# Edits to an antibody Fv directed at a Cladophialophora ABM domain

## The starting design

The target was an ABM domain-containing protein from Cladophialophora, and the binder was an antibody Fv. All structures and binding effects described here are model predictions, and experiments might show otherwise.

Target sequence: MKEPFYIMAIRPPVIEAIQPFTEYVQANEPGCLHYQMFQPADAEPGNGAIIFIEQWKDMEALEQHRAGEQYRALMARAKNEGLLTGPPDVKVLQPVGGFGPR

Starting design: VH: QVQLQQSDAELVKPGASVKISCKASGYIDELSLMHWVKQKPEQGLEWIGYIVIYFGTAKYNEKFKGKATLTADKSSSTAYMQLNSLTSEDSAVYFCKMELFEYWGQGTTLTVSS VL: DIVMTQSQKFMSTSLGNRVSVTCKASQNVKNYLAWFQQKPGQSPKTLIYSASFRASGVPDRFTGSGSGTDFTLTINNVQSEDLAEYFCQQEYSLPYTFGGGTKLEIK

Predicted complex (target, then binder):
């Protein structure tokens, strides 16, 4: 994939474990164009899944991200702590309308 | 729960090509990697390469470039491996493996015989 | 390519014993080392990932240790169902190479 693309991932509510990781990605991975966590506005604290909206420059940038030590350490920790109960819900997204931020 | 179902065993002649399939069911990570591994009796395991099913992009062990071609059909969540110019050295059991949760297919036995 | 060496091709033990399977990498692979169990006629099964973490459903009598170049899979209180071949694989650098395997026999 040579063009920017979006993904959505739905993950367990582990914001504290992930926030330092997002800061690392912002500082060190320029191929990550957007990386933001969302939660339903009516979700109870510590409850409900976290929705990631990510935009990657190309597939190589995503592959490098997933091969990196920070990502692999985070995933190993999450797996070891029982925070991953099965494959994450990851979808590649195609824009179908609307506009981006003003 | 993810399950990986591979195609049936193949008996083929030298010089032919074969296409082995691996269908993922219960799979919801569209960007996960599907790996392919070769196992000959008493010779252990060799990593062939991986493919991202959604994009059809693949990486290969240099040893298998030209021998193996990885493709995918995202609508059916199926990965394929084509092996070309078969020789007796290609006789082996071939496994697919999903990267993140270490799910393995049941294996496909390829026998290349004259 | 990173060469993974399992120096013991065969090991024999008795029920209840403790055995250690070793794996040596030709280069530093940090903790990116997995252990697999393969019973005759079956697909491999992941036992250990990231050198020391047990995969889901793996009994706690299996432990992984080591980092860098020297790795060990330890099986405590060996059971009859542990009759299998054990492989290491480095997941640090492509191509992801395997060790040659260690067959465990139970007397």

Numbering is sequential along each chain. Binder residues are marked VH or VL, and unmarked residues belong to the target.

VH lay across the target's strands and a neighboring helix, placing VH L31 against I7, L62 and V92, and VH F101 against the loop from L84 to P88. VL covered the helical stretch from E69 to N80. Each variant was made from the best design so far, the incumbent, and compared with it.

## VH E30Y/E99D

VH E30 in CDR-H1 hydrogen-bonded to the backbone of V90 and V92 and formed a salt bridge with K91, while VH E99 in CDR-H3 had no steady contact. Relative to the starting design, VH E30Y/E99D was predicted to disfavor complex formation. No reliable pose emerged, although losing the charge opposite K91 was a plausible cost.

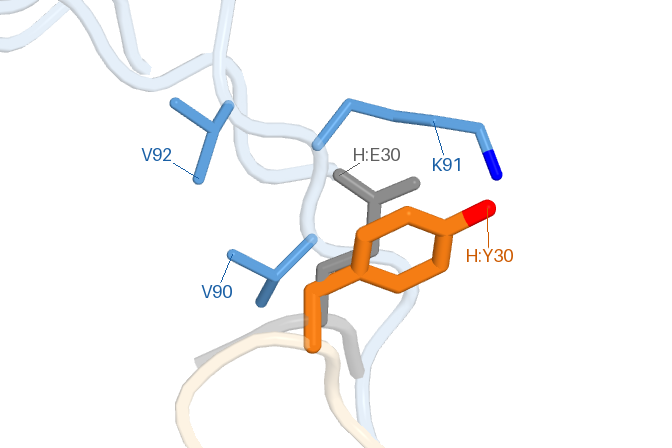
VH E30Y beside target V90, K91 and V92, with the old side chain gray, the new one orange and target residues blue. In every panel, a dashed line is a polar contact in that particular model; only those that persist from model to model count as bonds in the text.

## VH E99D/VL F53Y

VH E99D was next paired with VL F53Y, at a CDR-L2 position packed against A76 and N80. Predicted affinity increased, and this variant became the incumbent. VL Y53 kept the same neighbors and VH D99 found no steady partner, so the contacts did not explain the gain.

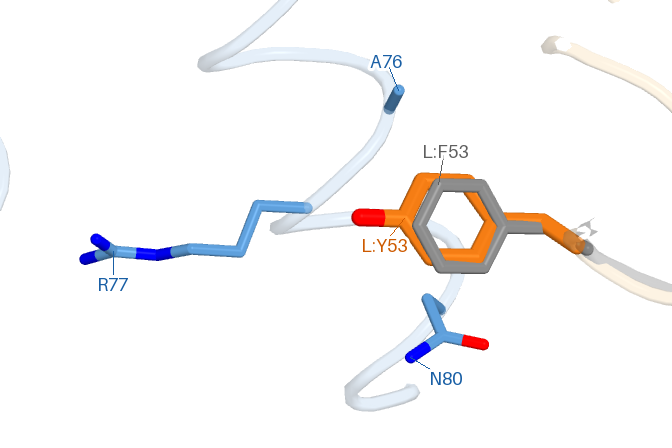
VL F53Y with target A76, R77 and N80.

## VH Y54G/VL Y92L

VH Y54 in CDR-H2 rested on V92, and VL Y92 in CDR-L3 grazed R72. Swapping in glycine and leucine, respectively, gave a much weaker predicted binder. Its pose was uncertain, but glycine may have uncovered V92 and loosened the loop.

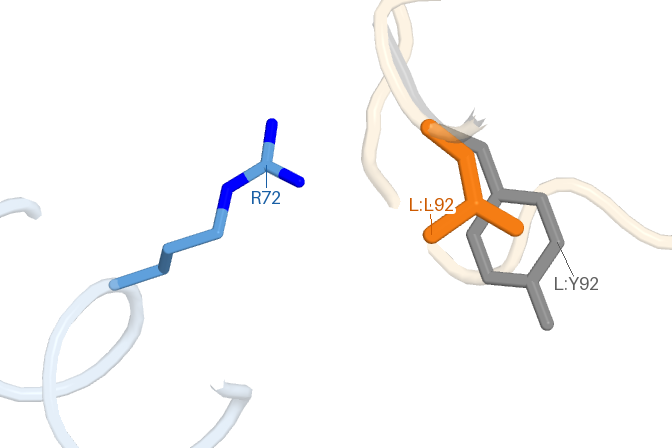
VL Y92L, laid onto the incumbent's pose, near target R72.

## VH Y27V/F101D

VH Y27 in CDR-H1 had no steady contact, whereas VH F101 in CDR-H3 covered G86, P87 and P88. With VH Y27V/F101D, predicted binding became neither stronger nor weaker, and the incumbent stayed. The aspartate only brushed K79. New hydrogen bonds, from VH Y50 to E63 and from VL Y32 to the A67 backbone, may have offset the lost packing.

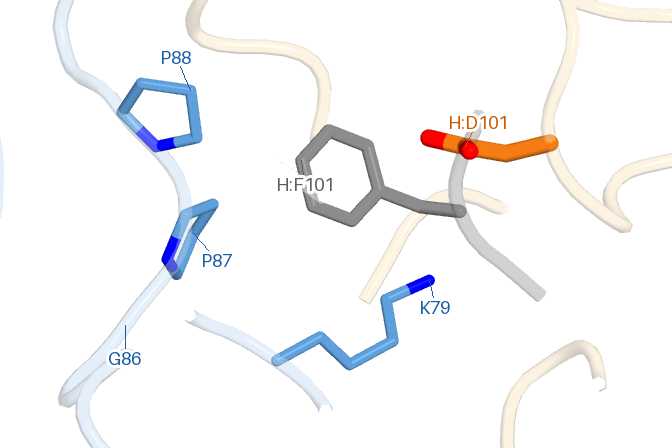
VH F101D with target K79, G86, P87 and P88.

## VL Y32L/S50G

VL Y32 in CDR-L1 packed against R72, and VL S50 in CDR-L2 lay just within reach of A76. Relative to the incumbent, VL Y32L/S50G was predicted to disfavor complex formation strongly. Without a dependable pose, the loss could not be traced to either edit.

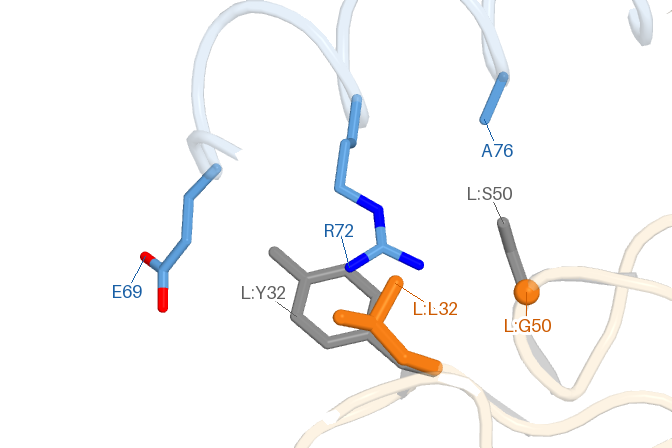
VL Y32L/S50G, laid onto the incumbent's pose, with target E69, R72 and A76.

## VH E30K/Y54W/F55S

These edits replaced VH E30, the partner of K91, along with VH Y54 on V92 and VH F55 among M1, F5, M59 and V92. Predicted affinity fell sharply, and the model could not settle on a pose. Lysine would be expected to repel K91, and serine to leave the hydrophobic patch uncovered.

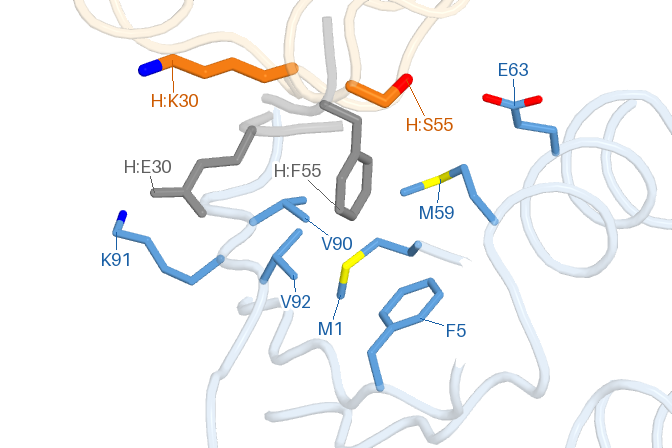
VH F55S and VH E30K with target M1, F5, M59, E63, V90, K91 and V92.

## VL N31T/Y32L/Y49D

VL N31 in CDR-L1 had no steady contact, and VL Y32 lay on R72. The framework residue VL Y49 packed on A76 and K79 and hydrogen-bonded to the N80 backbone. Swapping in VL N31T/Y32L/Y49D gave a much stronger predicted binder, which became the incumbent.

VL T31 hydrogen-bonded to E69 through both backbone and side chain, VL L32 packed on E69 and R72, and VL D49 formed a salt bridge with K79. These polar pairings probably suited the charged helix, although VL K30 lost its salt bridge to E69. Since VL Y32L had also appeared in a large loss, its effect seemed to depend on the accompanying edits.

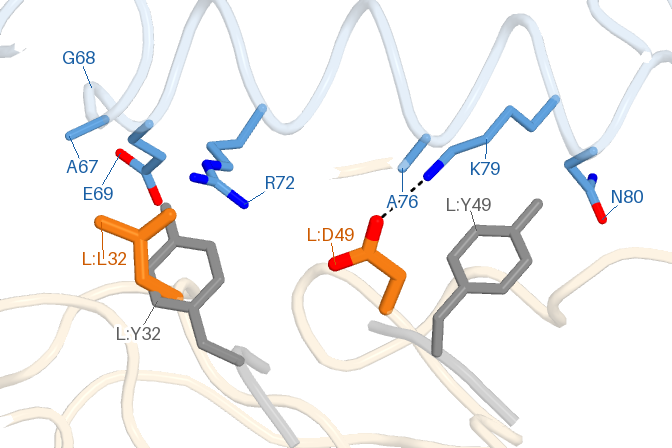
VL Y49D and VL Y32L with target A67, G68, E69, R72, A76, K79 and N80.

## VH F55L/VL L32F/E91K

VH F55 touched M1, M59 and V92, VL L32 touched E69 and R72, and VL E91 in CDR-L3 formed a salt bridge with R72. The predicted effect of the three edits was much weaker binding. No trustworthy pose was obtained, but a lysine facing R72 would turn attraction into repulsion.

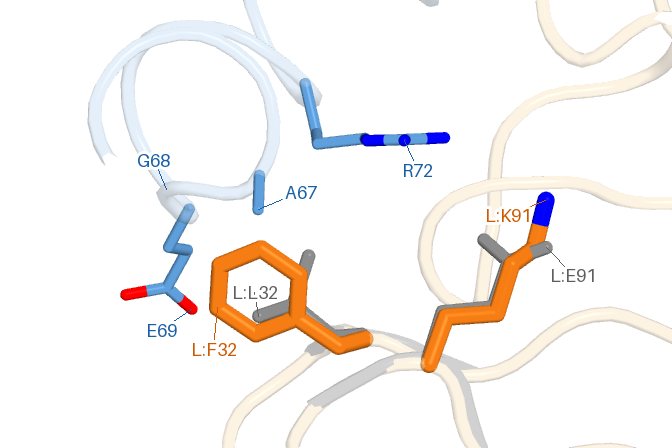
VL L32F/E91K, laid onto the incumbent's pose, with target A67, G68, E69 and R72.

## VH E30A/VL T31N

VH E30 engaged V90, K91 and V92, while VL T31 held E69. Relative to the incumbent, the alanine and the restored asparagine were predicted to disfavor complex formation. VH A30 kept only its backbone bond to V90, and VL N31 only its backbone bond to E69, suggesting that one or both of the old side chains had contributed.

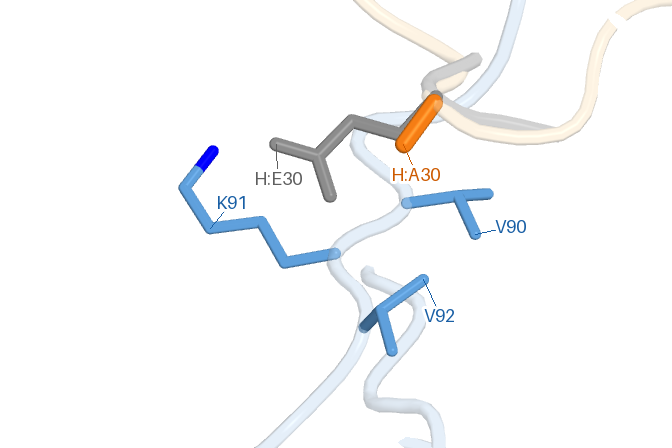
VH E30A with target V90, K91 and V92.

## VH L100F/Y103G/VL Y53L

In CDR-H3, VH L100 packed on Y71 and R72 and bonded to K79 through its backbone, and VH Y103 hydrogen-bonded to the T85 backbone. VL Y53 spanned A76, R77 and N80. This variant's predicted affinity decreased.

VH F100 additionally reached M75, but VH G103 made no steady contact and VL L53 retained only A76. A salt bridge to R72 passed from VH D99 to VL D49, and VH F101 left P87 and P88. The losses apparently outweighed the extra packing.

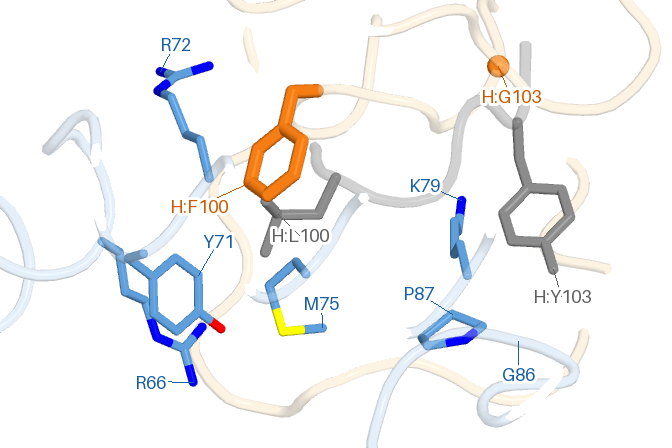
VH L100F/Y103G with target R66, Y71, R72, M75, K79, G86 and P87.

## VH E30Y/F55Y

Tyrosine replaced both VH E30, which bound V90 through V92, and VH F55, which touched M1, M59 and V92. The result was a weaker predicted binder. VH Y30 packed on K91 and V92 without the salt bridge or hydrogen bonds, VH Y55 lost M1, and VH Y50 released E63. Aromatic packing seemed a poor substitute for the polar contacts.

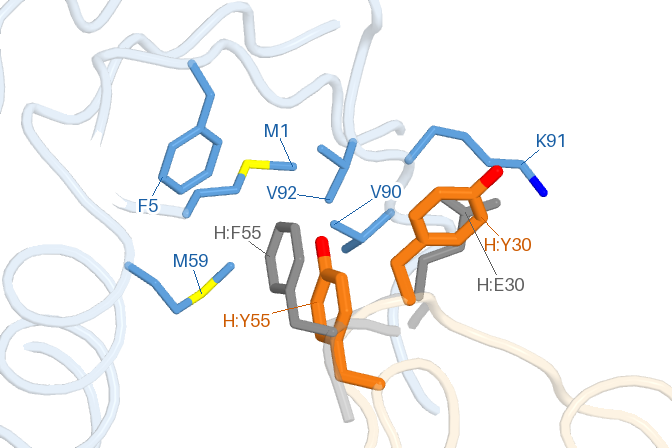
VH E30Y/F55Y with target M1, F5, M59, V90, K91 and V92.

## VH L100W/Y103L

VH L100 sat against Y71 and R72, and VH Y103 bonded to the T85 backbone. The computed effect of VH L100W/Y103L was weaker binding. The tryptophan lay instead on L84, G86, P87 and P88, perhaps being too large for the leucine's site. VH L103 had no steady contact, and VH E30 lost its hold on V90.

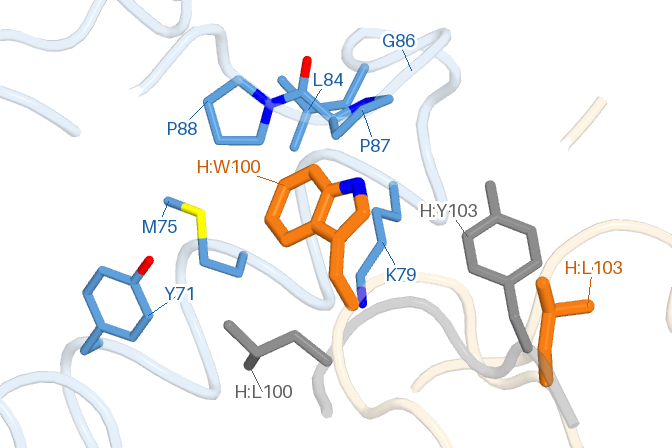
VH L100W/Y103L with target Y71, M75, K79, L84, G86, P87 and P88.

## VH I28W/L31F/V52M

In CDR-H1, VH I28 skimmed P87 and P88, and VH L31 nestled among I7, M59, L62 and V92. VH V52 in CDR-H2 touched M59. Relative to the incumbent, enlarging all three was predicted to disfavor complex formation.

VH W28 only grazed P87, while VH F31 added R66 and V90, and VH M52 added E63. However, VH E30 lost its hydrogen bonds to V90 and V92, so the added bulk may have displaced the loop from the strand.

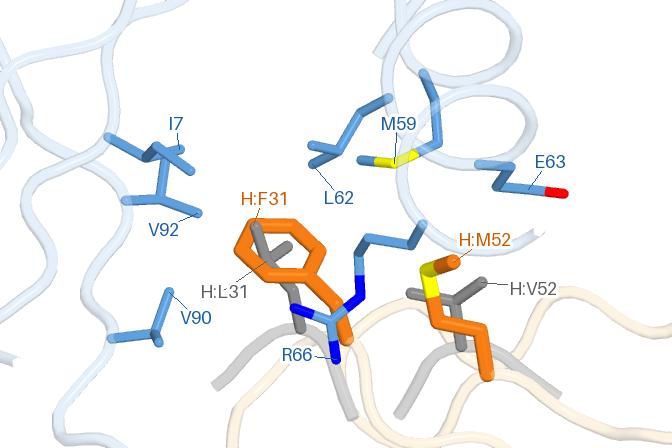
VH L31F/V52M with target I7, M59, L62, E63, R66, V90 and V92.

## VH D29E/T57N/VL L32G

VH D29 in CDR-H1 formed a salt bridge with R66 and packed on V90, VH T57 in CDR-H2 brushed M1, and VL L32 lay on E69 and R72. This variant's predicted affinity dropped steeply, and its pose was unresolved. Glycine would have removed the packing on the helix, and the longer glutamate may have fitted R66 poorly.

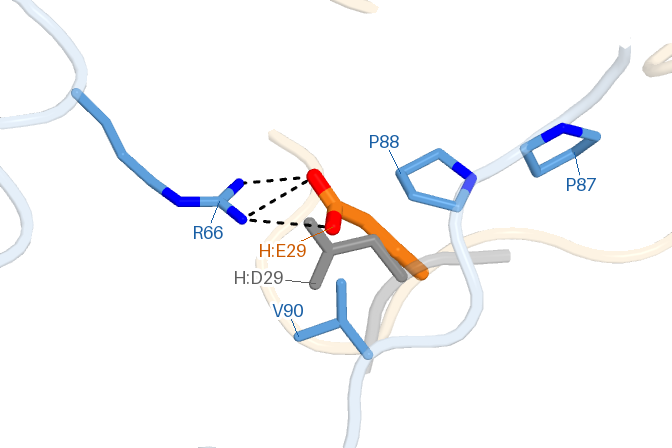
VH D29E with target R66, P87, P88 and V90.

## VH D29K/E30Q/V52A

VH D29 and VH E30 paired with R66 and K91, respectively, and VH V52 touched M59. Swapping in VH D29K/E30Q/V52A gave a much weaker predicted binder. VH K29 lay along P87, P88 and D89, VH Q30 kept K91 packing and the V92 bond, and VH A52 lost contact. Both salt bridges disappeared and VH L31 left I7 and V92, consistent with the acidic pair helping to position the loop.

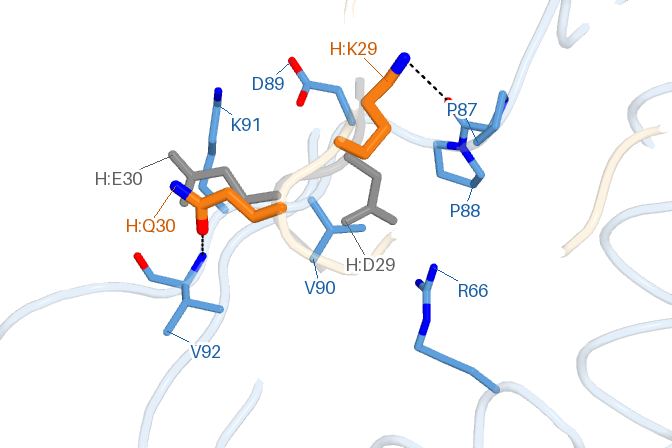
VH D29K/E30Q with target R66, P87, P88, D89, V90, K91 and V92.

## VL L32Y/D49K

VL L32 packed on E69 and R72, while VL D49 touched A76 and paired with K79. The predicted effect of VL L32Y/D49K was much weaker binding, with no credible pose. As tyrosine at VL 32 had been accommodated in earlier designs, repulsion between the new lysine and K79 was the more plausible cause.

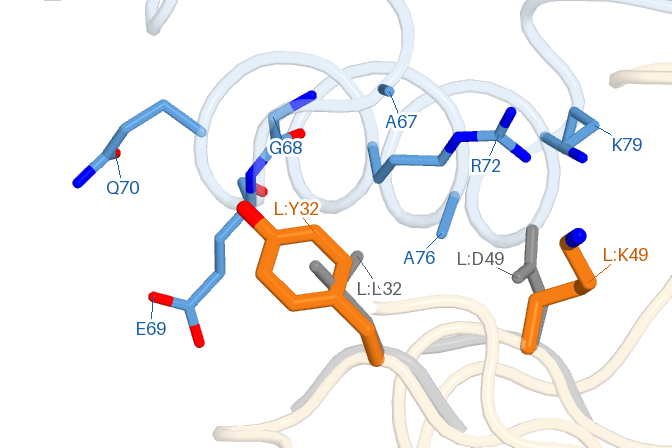
VL L32Y/D49K, laid onto the incumbent's pose, with target A67, G68, E69, Q70, R72, A76 and K79.

## VH L33F/VL A55N

Neither VH L33 in CDR-H1 nor VL A55 in CDR-L2 had a steady contact. Relative to the incumbent, VH L33F/VL A55N was predicted to favor complex formation, and it was carried forward.

VH F33 packed on E63, R66 and A67, and VL N55 hydrogen-bonded to K79, so the gain probably came from putting idle positions to use. Along the strand, VH E30 lost its V90 contacts and K91 packing, while VH Y27 gained hydrogen bonds to the P88 and V90 backbone.

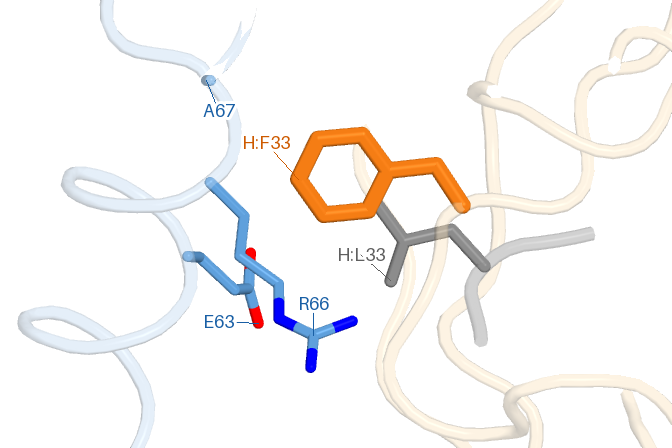
VH L33F with target E63, R66 and A67.

## VH L31Q/F101L

VH L31 packed on I7, L62 and V92, and VH F101 covered K79 and L84 through P87. The VH L31Q/F101L variant's predicted affinity decreased, and it was set aside. VH Q31 touched I7 and V90 and bonded to R66 through its backbone, while VH L101 barely reached K79. VH D29 and VH S32 lost their bonds to R66. The polar glutamine probably suited its hydrophobic site poorly, though the reduced loop coverage may also have mattered.

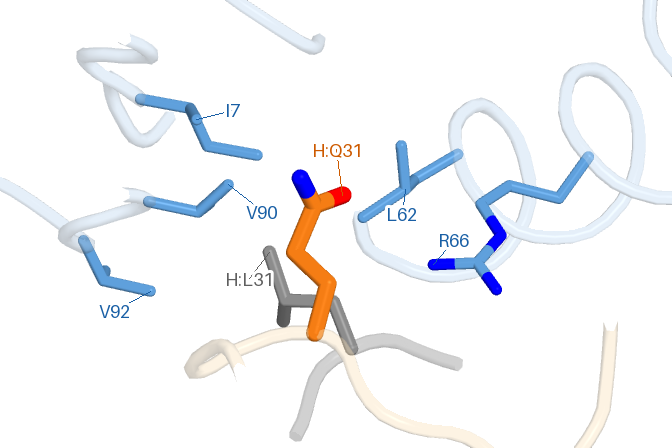
VH L31Q with target I7, L62, R66, V90 and V92.

## The final design and the target's preferences

The best design overall carried VH L33F/E99D and VL N31T/Y32L/Y49D/F53Y/A55N. It was predicted to bind much more strongly than the starting design, and its interface was modelled with confidence.

Final design: VH: QVQLQQSDAELVKPGASVKISCKASGYIDELSFMHWVKQKPEQGLEWIGYIVIYFGTAKYNEKFKGKATLTADKSSSTAYMQLNSLTSEDSAVYFCKMDLFEYWGQGTTLTVSS VL: DIVMTQSQKFMSTSLGNRVSVTCKASQNVKTLLAWFQQKPGQSPKTLIDSASYRNSGVPDRFTGSGSGTDFTLTINNVQSEDLAEYFCQQEYSLPYTFGGGTKLEIK

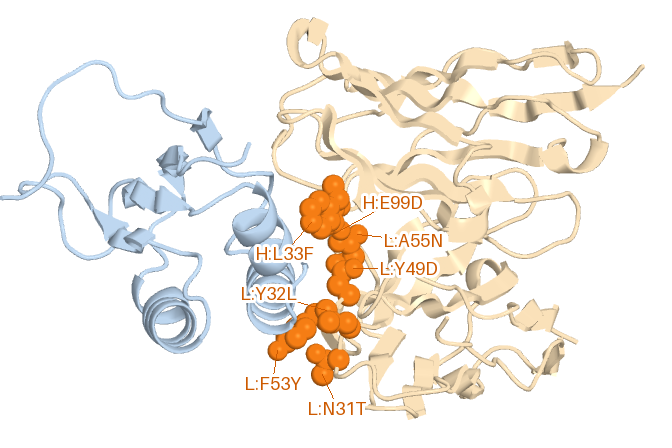
The whole final complex, with the target pale blue, the binder pale orange and side chains that differ from the start as orange spheres.

Because edits always came in groups, preferences at single positions remained inferences. On the VH side, the predictions favored hydrophobic cover: leucine at VH 31 for I7, L62 and V92, aromatic rings at VH 54 and 55 for V92 and the M1, F5 and M59 patch, and phenylalanine at VH 33 against the helix. Leucine suited VH 100 beside Y71 and M75. Phenylalanine at VH 101 covered the L84 loop, although one variant lost it without a predicted penalty.

Around these sites, the predictions favored acids facing the target's basic residues: VH D29 for R66, VH D99 and VL E91 for R72, and VL D49 for K79. Hydrogen bonds from VL T31 to E69, VL N55 to K79 and VH Y27 to the target backbone accompanied packing by VL L32 and VL Y53. Every variant that replaced VH E30 was predicted to fare worse, although that residue was no longer a steady contact in the final design.

The changes to avoid, according to the predictions, were lysines in place of the interface acids, glycines at contacting positions, small or polar residues over the hydrophobic patches, and extra bulk at VH 31 or VH 100.